# Side-chain swaps in a minibinder against an ATPase

The target is an ATPase, or possibly one domain of it: MTKTIVAAPVRRSVTVKVEPARAFQAFVGNIGRWWPKSHAIGGKPLAEAVLEPRVGGRWYEVSEDGSTCDWGKVLAYEPPGRLVLAWQIDADWKFDPDLITEVEVKFIPDGAGTRVELEHRNIERFGAKAAAMAEMIGSDAGGWLMILALYAQDADAA

The starting minibinder is: SREELVRRVVREMNRLIEELAAAGVDKEEVVDAMGPPSPPATDRFVEAVYEAAGGDMSEEAVRELRRRYIELINRIDGEVFERVKARLKELAR

Here is the predicted structure of the unmutated complex.
């Protein structure tokens, strides 16, 4: 008999003032502008984050010295309403091609604007550190709450 | 401007450093622990401050330290970071 512990997904949302197609484009197309520079997984100063706009596209960073560090890949690309990314960075900030945690982003009409809903799931796959990771990645201390606030500021300024 | 950004980050980070100093943490150790903006460097910074405090920080205090630090560095690049750290070293003397 196998015990499987499934961690609760992390869910965060933000509202932006632009319609879904523009909110989606701001998320994907402008990620290099709004992604926090404090989140350079590779440990070198971040020049930009990049998200290739297609299923199987890379999600990665470019350092100021031109080197790259992969974060994951695009699992679903359904503009204007839905994006699913694989986040493949483990609890020690190392890329692991066998680690798949999913970040689903939905862009839902909300009057003239958009409610952007993010769900990071498969948290149990971080293993022994899953509970600590869930708290951190959902937090305003560098987690999705903070990251979505930066996205919203950028989307609303455009 | 970049100069305005450097001044703002120095001012706000120095406020954090002074609060830590008031709690008995050595200012030069705090500044020395700062590394270029990245999650690994942030982890090392928080751990170094925790150790400099003699391990006398609650989980809530550690979380708040991390939040405030990240908020200060989240938009600065490597050049701005180096300028900020240099100024903070002068202030910590």
């Amino acid at each position: 008999m196998t015990k499987t512990i499934v961690a609760a997904p992390v869910r965060r949302s933000v509202t932006v003032k632009v319609e879904p197609a523009r909110a989606f484009q701001a998320f994907v197309g402008n990620i290099g502008r709004w992604w926090p520079k404090s989140h350079a997984i590779g440990g070198k100063p971040l020049a930009e984050a990049v998200l290739e706009p297609r299923v199987g596209g890379r999600w990665y960073e470019v350092s100021e010295d031109g080197s790259t560090c992969d974060w994951g890949k695009v699992l679903a690309y359904e503009p204007p309403g839905r994006l699913v990314l694989a986040w493949q960075i483990d609890a020690d900030w190392k890329f692991d091609p066998d680690l798949i945690t999913e970040v689903e982003v939905k862009f839902i009409p909300d009057g003239a604007g958009t409610r952007v809903e993010l769900e990071h799931r498969n948290i149990e796959r971080f293993g022994a550190k899953a509970a600590a990771m869930a708290e951190m990645i959902g937090s305003d201390a560098g987690g999705w709450l903070m990251i979505l606030a930066l996205y919203a500021q950028d989307a609303d300024a455009a | 401007s970049r100069e305005e950004l450097v001044r703002r980050v120095v001012r706000e980070m120095n406020r954090l450093i002074e609060e830590l100093a008031a709690a008995g943490v050595d200012k030069e150790e705090v500044v020395d622990a700062m590394g270029p903006p990245s999650p690994p460097a942030t982890d090392r910074f928080v751990e170094a401050v925790y150790e400099a405090a003699g391990g006398d920080m609650s989980e809530e205090a550690v979380r708040e330290l991390r939040r405030r630090y990240i908020e200060l560095i989240n938009r600065i690049d490597g050049e701005v970071f180096e300028r900020v750290k240099a100024r903070l070293k002068e202030l910590a003397r």

All structures and changes in binding described here are computed predictions, not measurements.

## The loop before helix 3, and a site on helix 1

The first mutant, P37N, replaces a binder loop proline that only grazes the target's Lys37, Ser38 and Ala40. In the prediction, the swap appears highly detrimental to binding, and the starting design remains the running best. The mutant cannot be placed reliably on the target. Proline restricts the backbone in a way that asparagine does not, so Pro37 may serve mainly to hold its neighbours in position.

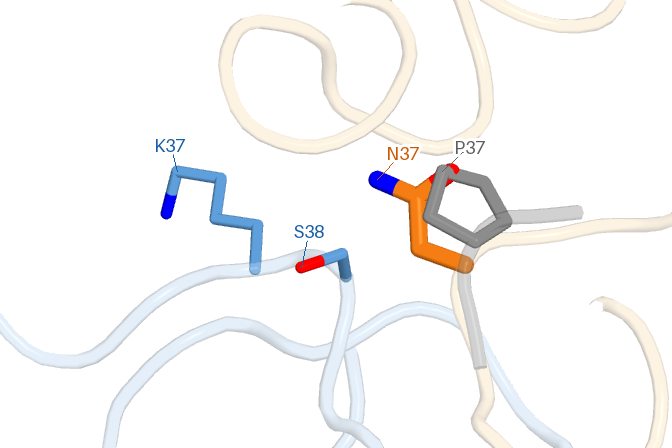
P37N is shown near the target's Lys37 and Ser38, with the old side chain in gray, the new one in orange and target residues in blue. Each close-up shows one of several predicted models, with close polar atoms joined by dashes; the description keeps to bonds found in a majority of the models.

S38K alters the next binder residue, a serine that rests against the target's Ala40 and Gly43. After this swap, the binder is predicted to hold on to the target far more loosely than the running best does. No dependable bound arrangement emerges. Serine can sit close to a loop of small residues, and a long, charged lysine probably finds too little room there.

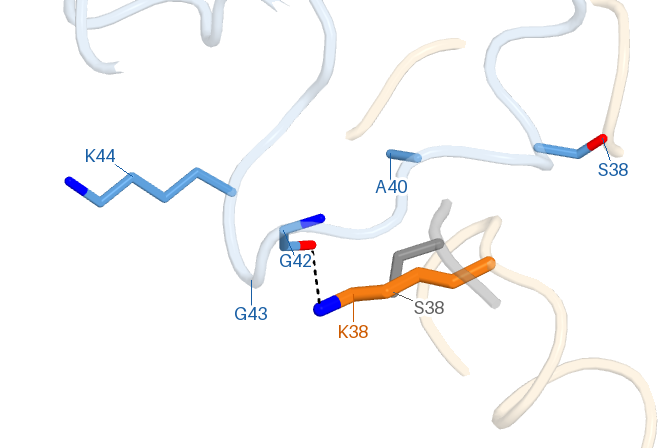
S38K is shown with the target's Ser38, Ala40, Gly42, Gly43 and Lys44.

E19D shortens a glutamate on binder helix 1 that has no lasting contact with the target. When it is applied, binding is expected to weaken, so Glu19 stays. The position of the binder on the target becomes uncertain, a result that direct contacts do not explain. Aspartate favors a helix less than glutamate does and might unsettle the binder's own fold.

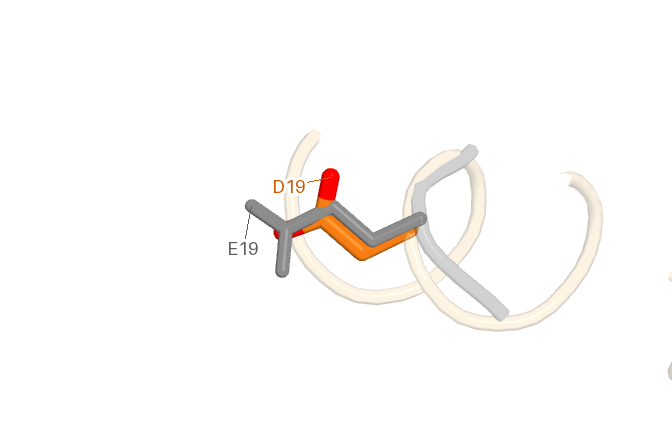
E19D is laid onto the earlier design's pose, with no target residue close enough to draw.

S38Q puts glutamine in place of the binder serine beside the target's Ala40 and Gly43. The swap appears very harmful to predicted binding and is not kept. Again the complex has no trustworthy geometry. Because neutral glutamine fares badly just as lysine does, size is a likelier cause than charge.

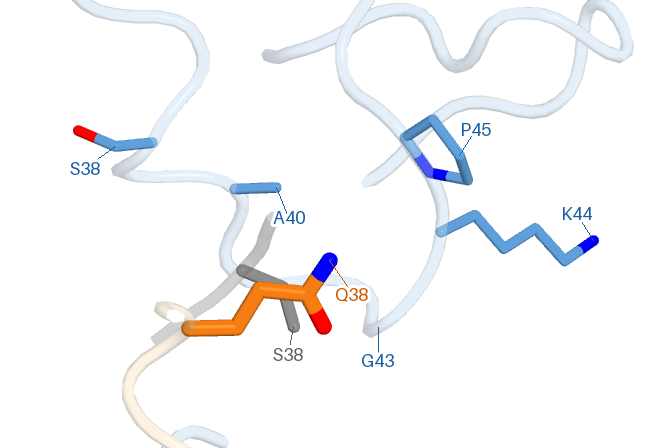
S38Q is shown with the target's Ser38, Ala40, Gly43, Lys44 and Pro45.

## Helix 4 and the loop that follows it

R67I replaces an arginine on binder helix 4 that lies against the target's Asp140 and Ala141. After R67I, the modelled binder grips the target much more loosely than the running best does. Its new contacts cannot be assigned with confidence. A short, branched hydrocarbon plausibly makes a poor partner for Asp140, since it lacks both the reach and the positive charge of arginine.

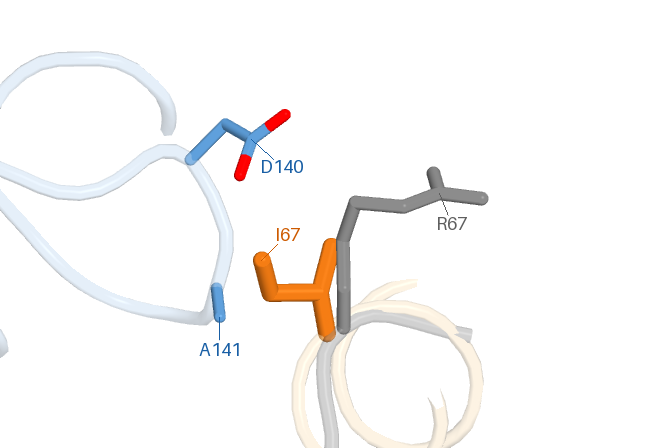
R67I is laid onto the earlier design's pose beside the target's Asp140 and Ala141.

I76M changes a binder loop residue that just brushes the target's Lys37. With this swap applied, the predicted hold on the target strengthens, and the mutant becomes the running best. Met76 makes the same glancing contact, and the differences lie elsewhere. Binder Asn74 now leans on the target's Pro36 and still hydrogen bonds to the backbone of target Lys37, though no longer through its own backbone. Binder Ile70 loses its contact with target Gly142. The flexible methionine may let the end of helix 4 settle differently, but its own contacts do not account for the gain.

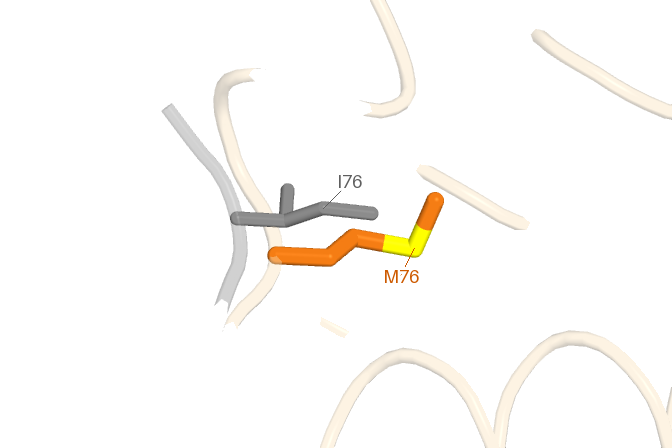
I76M is shown with no target residue near enough to draw.

R67E reverses the charge of the binder arginine next to the target's Asp140 and Ala141. It appears strongly detrimental to computed binding, and Arg67 is retained. No reliable placement is found. Repulsion between glutamate and Asp140 is plausible, although the isoleucine mutant suggests that losing the long, positive side chain is already costly.

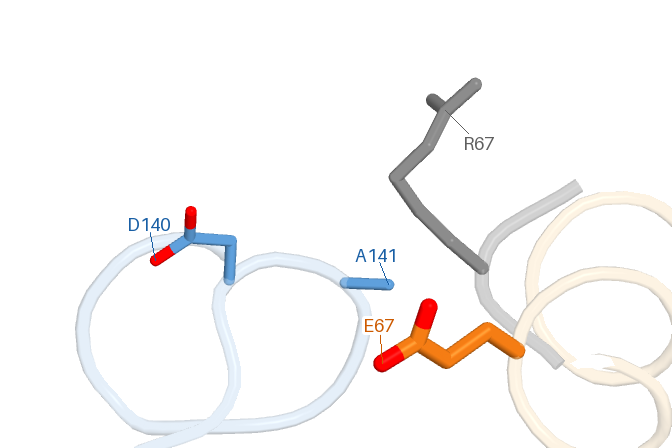
R67E is shown beside the target's Asp140 and Ala141.

## The start of helix 3 and the arginines of helix 4

S38F+R63F introduces two aromatic rings. In the running best, binder Ser38 sits against target Gly43, while binder Arg63 only skims target Asp140 and Ala141. After the double swap, the binder is expected to hold on far more loosely than the running best does, and neither change is kept. The bound arrangement is too uncertain to interpret. Phenylalanine at position 38 fits the pattern of crowding by larger residues, but its effect cannot be separated from that of R63F.

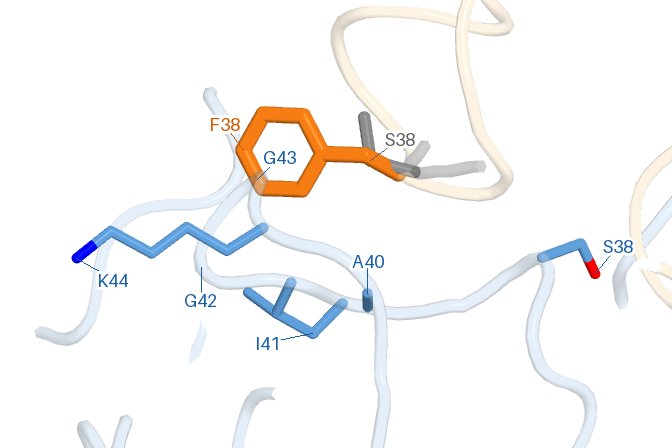
S38F is laid onto the earlier design's pose among the target's Ser38 and Ala40 through Lys44.

P39M replaces a proline in binder helix 3 that nestles against the target's His39, Ala40, Ile41 and Trp93. When it is applied, contact with the target is predicted to strengthen greatly, and the running best now carries both Met39 and Met76.

Met39 still presses against target His39, Ile41 and Trp93, and its backbone forms hydrogen bonds with the backbones of target Ser38 and Ala40. Packing also spreads nearby: binder Pro36 meets target Pro45, binder Pro40 meets target Ile41, and binder Asp43 settles against target Trp93. Proline has no amide hydrogen to donate, so replacing it probably allows the main chain to pair with the target loop, while methionine supplies a pliable nonpolar side chain.

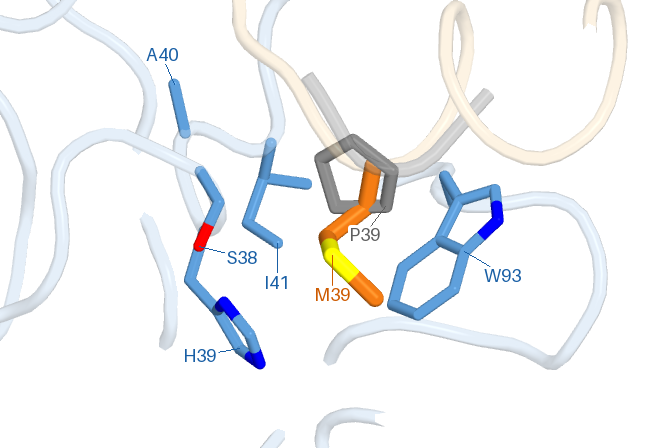
P39M is shown with the target's Ser38, His39, Ala40, Ile41 and Trp93.

R66F+R67P removes two adjacent arginines from binder helix 4. Arg66 touches target Ala141 and hydrogen bonds to its backbone, and Arg67 lies along target Asp140 and Ala141. The pair appears severely detrimental to predicted binding and is dropped. The mutant has no well-defined position on the target. Phenylalanine cannot make a side-chain hydrogen bond like arginine's, and proline both removes the charge near Asp140 and tends to break a helix. Either swap, or both, could be responsible.

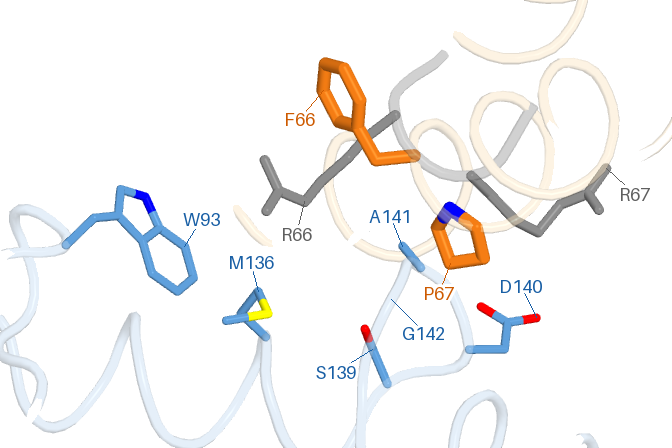
R66F+R67P is laid onto the earlier design's pose near the target's Trp93, Met136 and Ser139 through Gly142.

## Around the target's Lys37, Glu64 and Asp140

D77S removes a negative charge from a binder loop close to the target's Glu64, which is also negative. After D77S, the binder is predicted to hold on about as tightly as the running best does, so Asp77 stays. Ser77 makes only faint contact with target Lys37 and Glu64. Water may screen the two like charges well enough that removing one gains little.

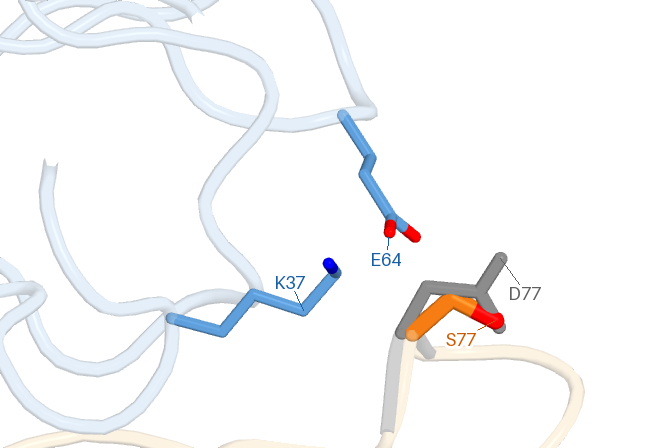
D77S is shown with the target's Lys37 and Glu64.

R67K+I73S changes two residues of binder helix 4: Arg67, against target Asp140 and Ala141, and Ile73, against target Ser38. When both swaps are applied, binding is expected to strengthen, and they join the running best.

Lys67 keeps the arginine's packing and adds a salt bridge to Asp140, while Ser73 still touches target Ser38. Binder Asp77 comes to rest on target Lys37, and binder Asn74 loses a hydrogen bond to the backbone of target Ser38. The salt bridge is an appealing explanation, because every mutant without a positive charge at position 67 fares badly. Neither swap is tested alone, however, so the gain belongs to the pair.

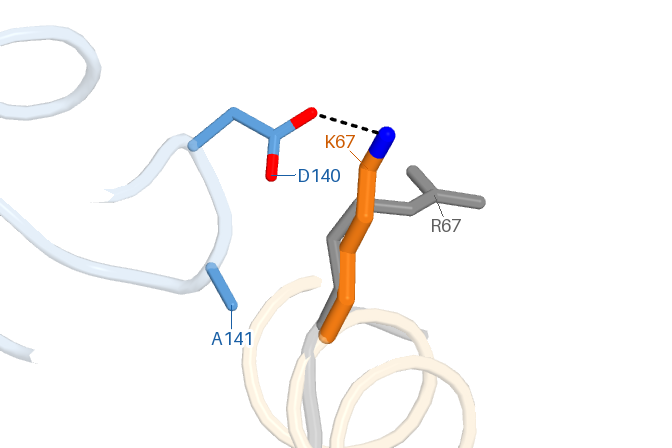
R67K is shown beside the target's Asp140 and Ala141.

M76W puts a large ring system where the binder's methionine lightly touches target Lys37. The swap appears detrimental to modelled binding, and Met76 is kept. Tryptophan also does no more than graze Lys37. Binder Pro37 gains contact with target Pro45, but binder Ser73 loses its contact with target Ser38. The rigid ring may shift nearby segments without adding useful packing of its own, which would fit a preference for flexible methionine over both tryptophan and isoleucine.

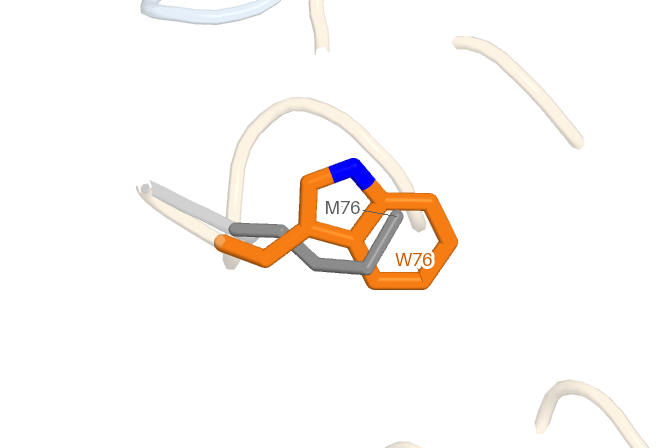
M76W is shown with no target residue close enough to draw.

## The faces of helices 3, 4 and 5

M39I+G78R alters two separate sites. Binder Met39 pairs with the backbone of target Ser38 and Ala40 and lies against target His39, Ile41 and Trp93. Binder Gly78, in helix 5, hydrogen bonds through its backbone to target Glu64. After these swaps, the predicted hold is far looser than that of the running best, and both are discarded.

Ile39 keeps all the methionine's partners, and Arg78 touches target Pro45 and forms a salt bridge with Glu64 in place of the backbone hydrogen bond. Binder Ser73 slips off target Ser38. These contacts do not readily explain so large a loss. A branched side chain may fit less well at 39, or position 78 may need the backbone freedom of glycine, but this mutant cannot distinguish the two.

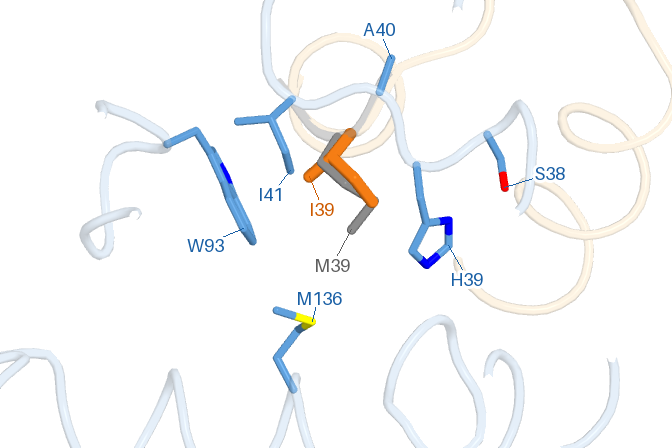
M39I is shown with the target's Ser38 through Ile41, Trp93 and Met136.

I70L moves the branch point of a side chain on binder helix 4 that rests on the target's Gly142 and Met146. When it is applied, predicted binding persists essentially unchanged, and Ile70 remains. Leucine makes lighter contacts, spread over target Ser38, His39, Ala141, Gly142 and Met146. The site seems to accept either of these equally sized nonpolar residues.

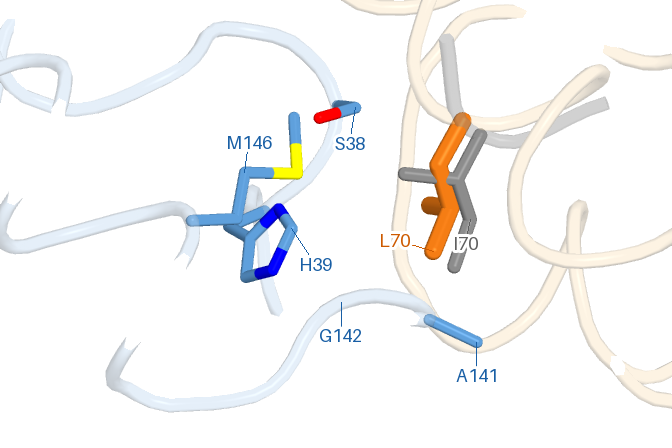
I70L is shown with the target's Ser38, His39, Ala141, Gly142 and Met146.

## The interface as a whole

The best design overall carries P39M+R67K+I73S+I76M and is predicted to bind far better than the starting minibinder, with a confidently modelled interface.

Its sequence is: SREELVRRVVREMNRLIEELAAAGVDKEEVVDAMGPPSMPATDRFVEAVYEAAGGDMSEEAVRELRKRYIELSNRMDGEVFERVKARLKELAR

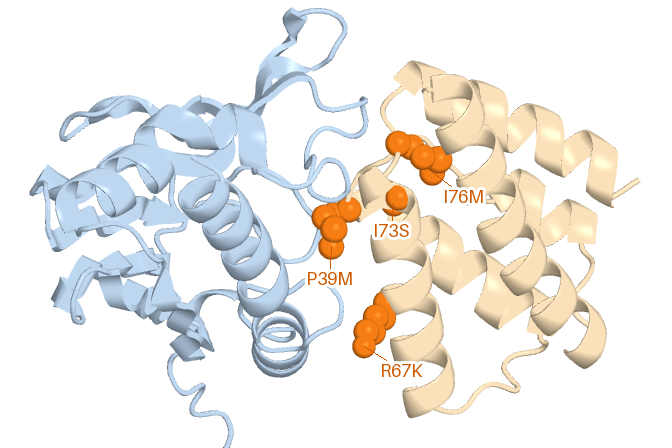
The final complex is shown with the target in pale blue, the binder in pale orange and the side chains that differ from the start as orange spheres.

The predictions favor a binder that lies closely along the target loop from Pro36 to Pro45 and covers target Trp93. Binder position 39 is central. It does best with methionine, which offers both a backbone free to hydrogen bond and a flexible nonpolar side chain. Beside it, the favored binder keeps proline at 37 and a small serine at 38, with Pro40 and Asp43 against the tryptophan.

Helix 4 carries the other main part of the interface. Here the predictions favor a positive side chain at binder position 67, facing target Asp140, and the best combination seen is Lys67 with Ser73. Isoleucine or leucine suits position 70, near target Met146. In the final model, binder Arg63 also forms a salt bridge with target Glu135, binder Asn74 bonds to the backbone of target Lys37, and binder Gly78 bonds to target Glu64, though no mutant tests these alone. Methionine is preferred at binder position 76 despite its slight contact.

On the binder, the predictions argue against larger residues at 38, loss of the positive charge at 67, tryptophan at 76, and Ile39 combined with Arg78. They also argue for leaving Pro37 and Glu19 in place, since even residues that make little or no contact with the target can matter to predicted binding.